A cysteine on a beta strand, with valines and an isoleucine nearby, marked the binding site on the toxin glutamine deamidase domain-containing protein from Fannyhessea vaginae. The binder was a 124-residue nanobody, numbered here sequentially along its chain. All structures and binding effects were computed, and none was tested at the bench.

Target sequence: MGAFRGAKTDVVGARTRKKAEENLVNKMKSYGEGSRAIVCVQWNGNASGHVFNAEYKNSKMFYRDAQTGKNVNIQHYLSMARPQSVGLVRTDNLRLSDRIRNFVTQTRR

Starting nanobody: EVQLLESGGGEVQPGGSLRLSCAASGFTFSNYFMSWYRQAPGKQREWVSIISNGGSSAYAESVKGRFTISRDNAKNTLYLQMSSLRAEDTAVYYCAREEFGENEDDDDDYYDYWGQGTLVTVKP

Computed backbone of the complex, before any changes:
Amino acid sequence: MGAFRGAKTDVVGARTRKKAEENLVNKMKSYGEGSRAIVCVQWNGNASGHVFNAEYKNSKMFYRDAQTGKNVNIQHYLSMARPQSVGLVRTDNLRLSDRIRNFVTQTRR
Amino acid sequence: EVQLLESGGGEVQPGGSLRLSCAASGFTFSNYFMSWYRQAPGKQREWVSIISNGGSSAYAESVKGRFTISRDNAKNTLYLQMSSLRAEDTAVYYCAREEFGENEDDDDDYYDYWGQGTLVTVKP
């Protein structure tokens, strides 16, 4: 019990929307074919955060609203978001590496 | 220090309901995305649900329509309402604070903060 070193959330934010999207896609590719994640964003101009689905399959990215399942235009969503505040939480059933899940001392901040 | 303390687990019959709570302290709870994860015996930890600081939520497909994540920022508490429970929901459930931000930092020590877990057992 306690804090684990290593991230269940991968940081993919950048100073520009274009670079943030590149980071996101590259990270999903690194997870592998069939990977799925929740994309976490903060909207520009308010404190609200939002989550939506991403899937990488057949060398393509698919983005869907978490509530409705309808397709999301990623460029439109990122145009409304703070590009520095983008993360991924893996949700697929691919096996995770155990080497990152070591127990560490609690609290770094 | 960051502390997350889960409660509300127990034994329940199939089709039953439980409400899990996670009491948070040591940080500004209302600023963070919060999640539930679970780990069944002999299996890897899996994501169950997430809620943003603004109440936007998502669920693993296996629990959609049966589980509801919520939060009370005034009480620094995260909740998971579980209904229509099944044997495959048997697991230790963990709340977690999600970390994300800019990757411009010289510090690569992003830590996932977890509680100690609460056991949910669904019996025949």

In the starting model, the binder's Phe33 lay against target Cys40, Gly49 and Val51, while its framework Trp47 covered target Ile38, Val89 and Thr91. CDR2 supplied hydrogen bonds, and the long CDR3 reached the target's N-terminal stretch. Each trial compared one mutation with the template, meaning the best design so far.

## Trial 1: Phe33Tyr

When introduced into CDR1, Phe33Tyr was predicted to impair binding severely. Phenylalanine had rested on target Cys40, Gly49 and Val51, but the variant could not be placed reliably on the target. The added hydroxyl may have suited this largely nonpolar patch poorly.

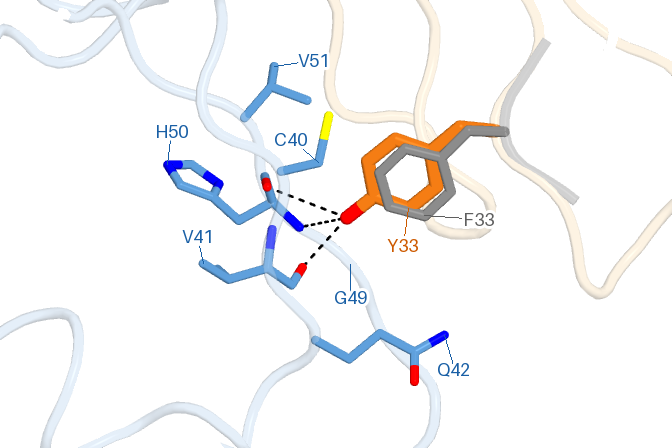
Phe33Tyr, with the old side chain in gray, the new one in orange, and target residues including Cys40, Gly49 and Val51 in blue. Only one of the repeated predictions is pictured each time, with dashes for its possible hydrogen bonds; some don't hold up in repeat predictions, and the text doesn't count them.

## Trial 2: Phe33Asp

Predicted binding after Phe33Asp was far worse than the template's, again with no dependable pose. Aspartate is short and charged, so it probably could not replace the ring's cover over target Cys40 and Val51.

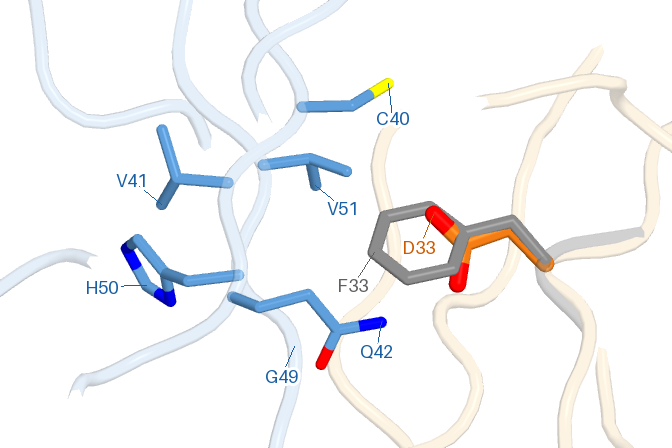
Phe33Asp, laid onto the template's pose beside target Cys40, Gly49 and Val51.

## Trial 3: Ser57Trp

CDR2 was altered by Ser57Trp, and the modelled grip loosened sharply. Serine had only grazed target Val51 and Ala66. Tryptophan may have been too bulky there, though the complex was too uncertain to show it.

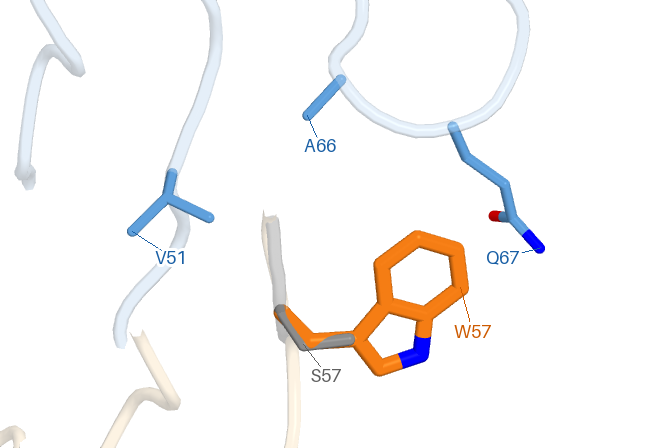
Ser57Trp, laid onto the template's pose near target Val51, Ala66 and Gln67.

## Trial 4: Glu98Phe

Placed in CDR3, Glu98Phe improved predicted binding and entered the template. Glutamate's hydrogen bond to target Thr9 gave way to packing against target Cys40 and Val89, suggesting that this hydrophobic surface rewarded fuller coverage. New contacts also appeared elsewhere, including a salt bridge from binder Asp112 to target Arg101.

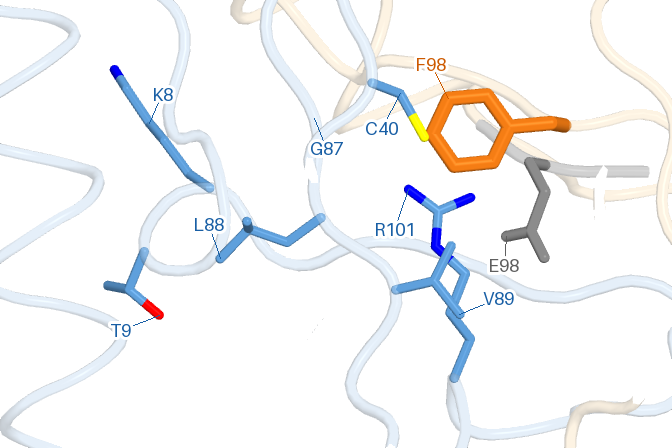
Glu98Phe among target Thr9, Cys40, Gly87 and Val89.

## Trial 5: Phe33Tyr

Computed binding after Phe33Tyr, now alongside Phe98, was far worse than the template's. Tyrosine kept the old packing and added hydrogen bonds to the backbone of target Val41 and His50, while binder Asp112 lost its salt bridge. Burying a hydroxyl means stripping away its water, a cost the new bonds may not have repaid.

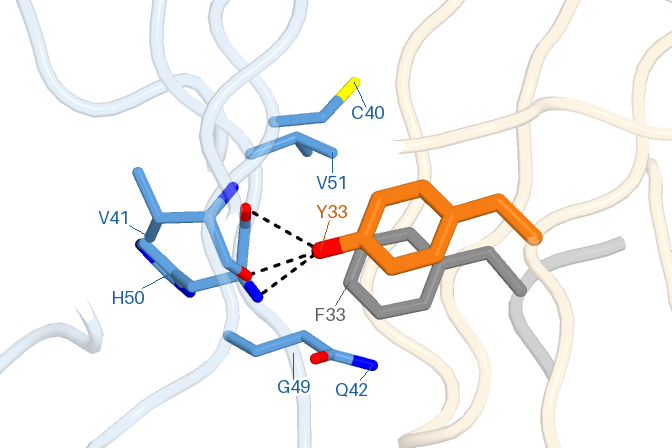
Phe33Tyr with target Cys40, Val41, His50 and Val51.

## Trial 6: Asp107Pro

The binder received Asp107Pro in CDR3, and its predicted hold became much looser. Aspartate had brushed target Lys8, whereas proline found no lasting contact. The pose moved and binder Asp112 lost its bridge to target Arg101, perhaps because proline's rigid backbone reshaped the loop.

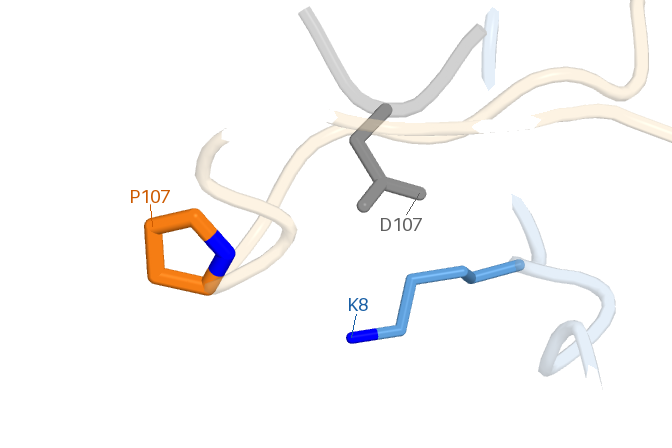
Asp107Pro near target Lys8, with the old binder laid onto the new pose.

## Trial 7: Tyr110Val

Introducing Tyr110Val into CDR3 strengthened modelled binding, and the mutation was carried forward. Tyrosine had leaned on target Gly6 and hydrogen-bonded to target Arg101. Valine instead paired its backbone with that of target Thr9 and packed against target Val11.

The pose shifted, bringing binder Val2 and Gln3 against target Ala3 and Gly2, respectively. Valine favors an extended backbone, which plausibly helped the pairing and outweighed the lost contacts with target Arg101 and Phe103.

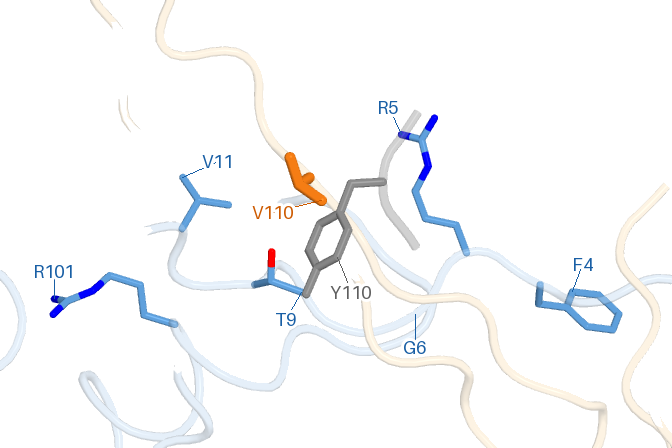
Tyr110Val with target Gly6, Thr9, Val11 and Arg101.

## Trial 8: Phe100Val

After Phe100Val in CDR3, predicted binding fell below the template's. Valine still touched target Cys40, Gln42, Ser85 and Val86 but no longer reached Val41 or Gly87. It was probably too small to span these strands as the ring had.

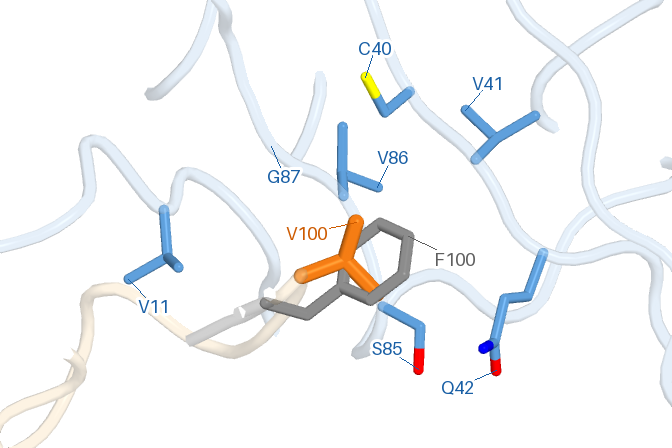
Phe100Val against target Cys40, Val41, Gln42 and Ser85 to Gly87.

## Trial 9: Tyr113Asn

The end of CDR3 was changed by Tyr113Asn, greatly weakening the computed grip. Tyrosine had sat against target Ala3, whereas asparagine only skimmed Ala3 and Phe4. The pose shifted and the binder's N-terminal contacts with target Gly2 and Ala3 were lost, so the ring may have steadied that end of the target.

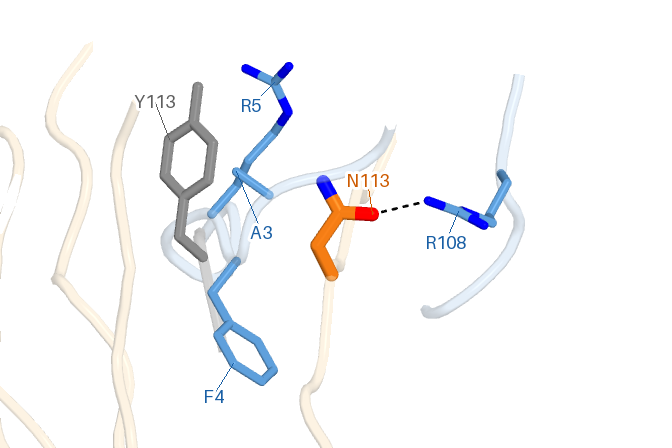
Tyr113Asn near target Ala3 and Phe4, with the old binder laid onto the new pose.

## Trial 10: Phe98Met

In this binder, Phe98Met was predicted to impair binding heavily. The ring's packing on target Cys40, Gly87 and Val89 dwindled to glancing contact with Thr9 and Val89, and binder Val110 lost its backbone pairing with target Thr9. A flexible chain seemed a poor substitute for a flat ring.

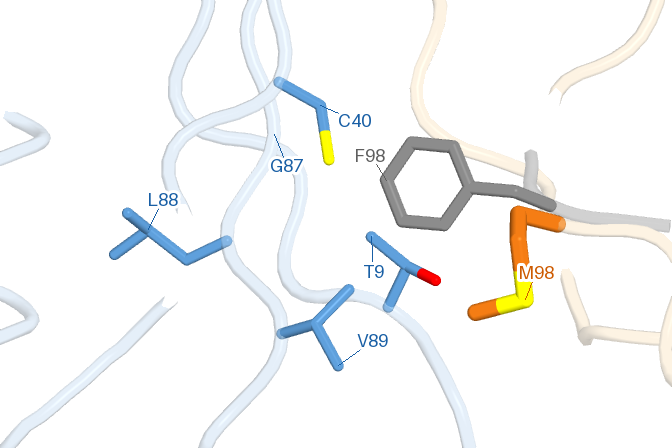
Phe98Met with target Thr9, Cys40, Gly87 and Val89.

## Trial 11: Ala58Val

Modelled binding after Ala58Val in CDR2 was far below the template's. Valine kept alanine's contact with target Ile38 and added Val51, while binder Asp112 lost a hydrogen bond to the backbone of target Ala7. Crowding was possible, but the contacts did not explain so large a drop.

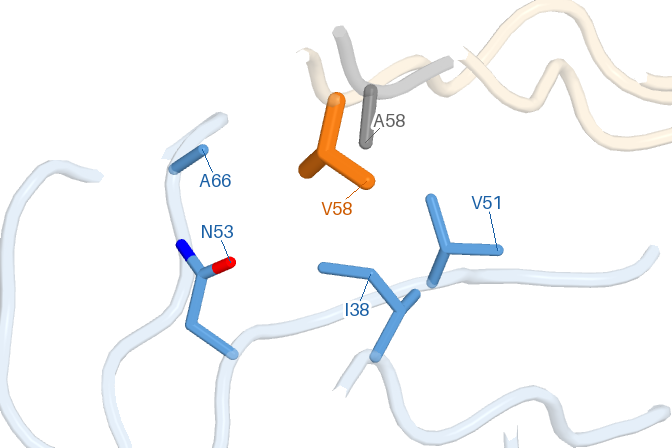
Ala58Val beside target Ile38 and Val51.

## Trial 12: Asn103Val

CDR3 was altered by Asn103Val, which tightened the predicted grip and joined the template. Valine preserved the contacts with target Val11 and Asn23 and the backbone hydrogen bond to Gly13, and also reached target Val12. A nonpolar side chain likely matched those neighboring valines better than an amide did.

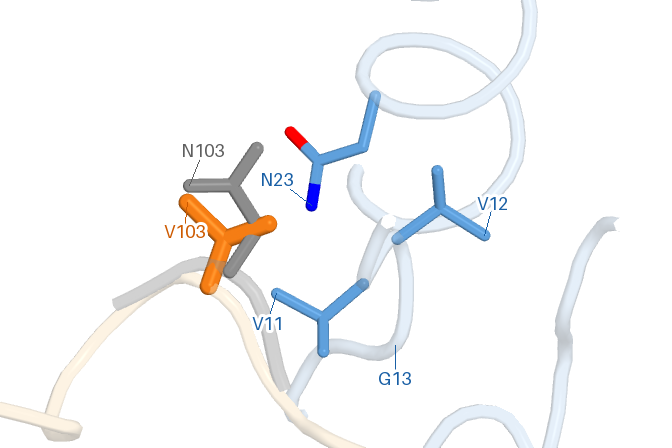
Asn103Val with target Val11, Val12, Gly13 and Asn23.

## Trial 13: Phe98Met

Introduced with Val103 in place, Phe98Met impaired computed binding. This time methionine held on to target Cys40, Gly87 and Val89, missing only Leu88. The penalty was milder than before, but again suggested that shape mattered as well as hydrophobicity.

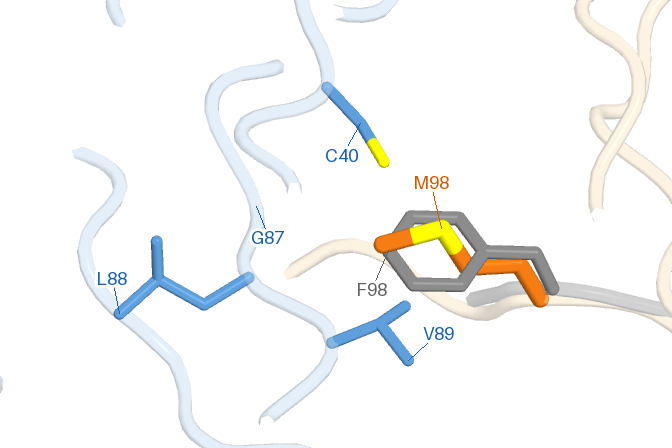
Phe98Met against target Cys40, Gly87, Leu88 and Val89.

## Trial 14: Gly101Leu

Binding after Gly101Leu in CDR3 was expected to be far worse than the template's. Glycine's backbone hydrogen bond with target Gly13 was replaced by packing on target Val11. The pose moved, separating binder Val110 from target Val11 and binder Tyr111 from target Arg5. Having no side chain may have been what let the backbones meet.

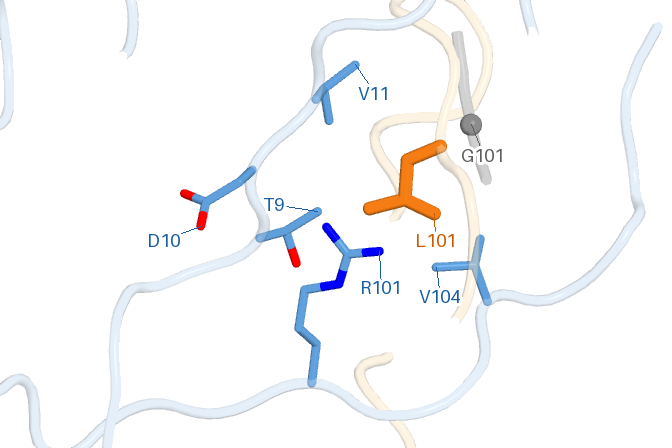
Gly101Leu near target Thr9, Asp10 and Val11.

## Trial 15: Glu104Phe

The binder was given Glu104Phe in CDR3, and its modelled grip stayed about the same, so the template kept glutamate. That residue had lightly touched target Ala14, Arg15 and Lys19, and phenylalanine merely grazed Arg15. The position was apparently too peripheral for a ring to help.

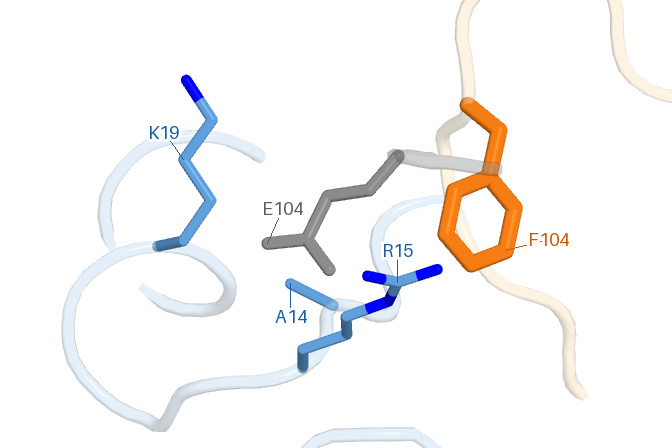
Glu104Phe near target Ala14, Arg15 and Lys19.

## Trial 16: Phe100Gln

When introduced into CDR3, Phe100Gln reduced predicted binding. Glutamine touched target Ser85 and hydrogen-bonded to its backbone, but gave up the ring's packing on Cys40, Gln42, Val86 and Gly87. As with valine here, lost coverage was the likely cause.

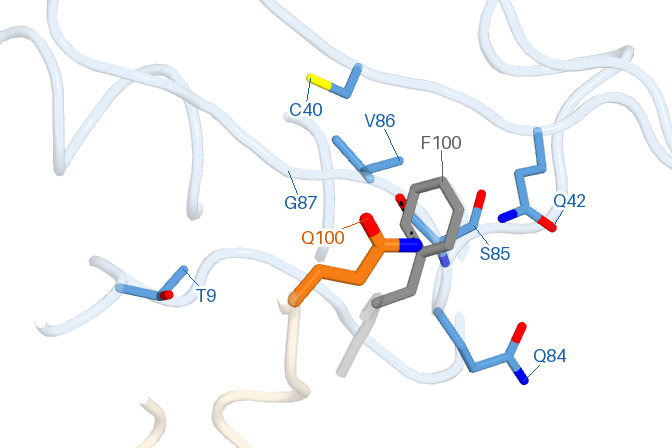
Phe100Gln with target Cys40, Gln42 and Ser85 to Gly87.

## What the predictions favored

The best design came from trial 12 and carried Glu98Phe/Asn103Val/Tyr110Val. It was predicted to bind far better than the starting nanobody, with a confidently modelled interface.

Final nanobody: EVQLLESGGGEVQPGGSLRLSCAASGFTFSNYFMSWYRQAPGKQREWVSIISNGGSSAYAESVKGRFTISRDNAKNTLYLQMSSLRAEDTAVYYCARFEFGEVEDDDDDVYDYWGQGTLVTVKP

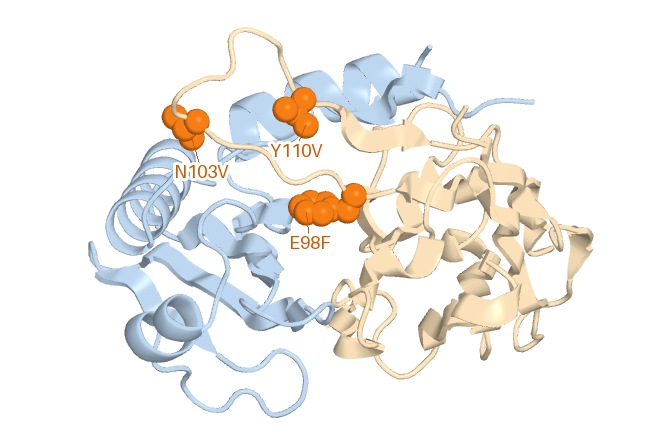
The final complex, with the target in pale blue, the binder in pale orange and the Glu98Phe/Asn103Val/Tyr110Val side chains as orange spheres.

The predictions favored phenylalanines at binder positions 33, 98 and 100, covering the strands around target Cys40. Binder Trp47 extended that packing, and Ser52, Asn53 and Ser56 supplied hydrogen bonds, although none of these was varied. Along the target's N-terminal loop, the models preferred backbone pairing with CDR3, with glycine at 101 and valines at 103 and 110, plus tyrosine at 113 against target Ala3.

The choices to avoid were a hydroxyl or negative charge at binder position 33, nonaromatic replacements at 98, 100 or 113, added bulk at 57, 58 or 101, and proline at 107. Position 104 tolerated a very different side chain. Around the cysteine, predicted binding benefited more from broad nonpolar rings than from extra side-chain hydrogen bonds.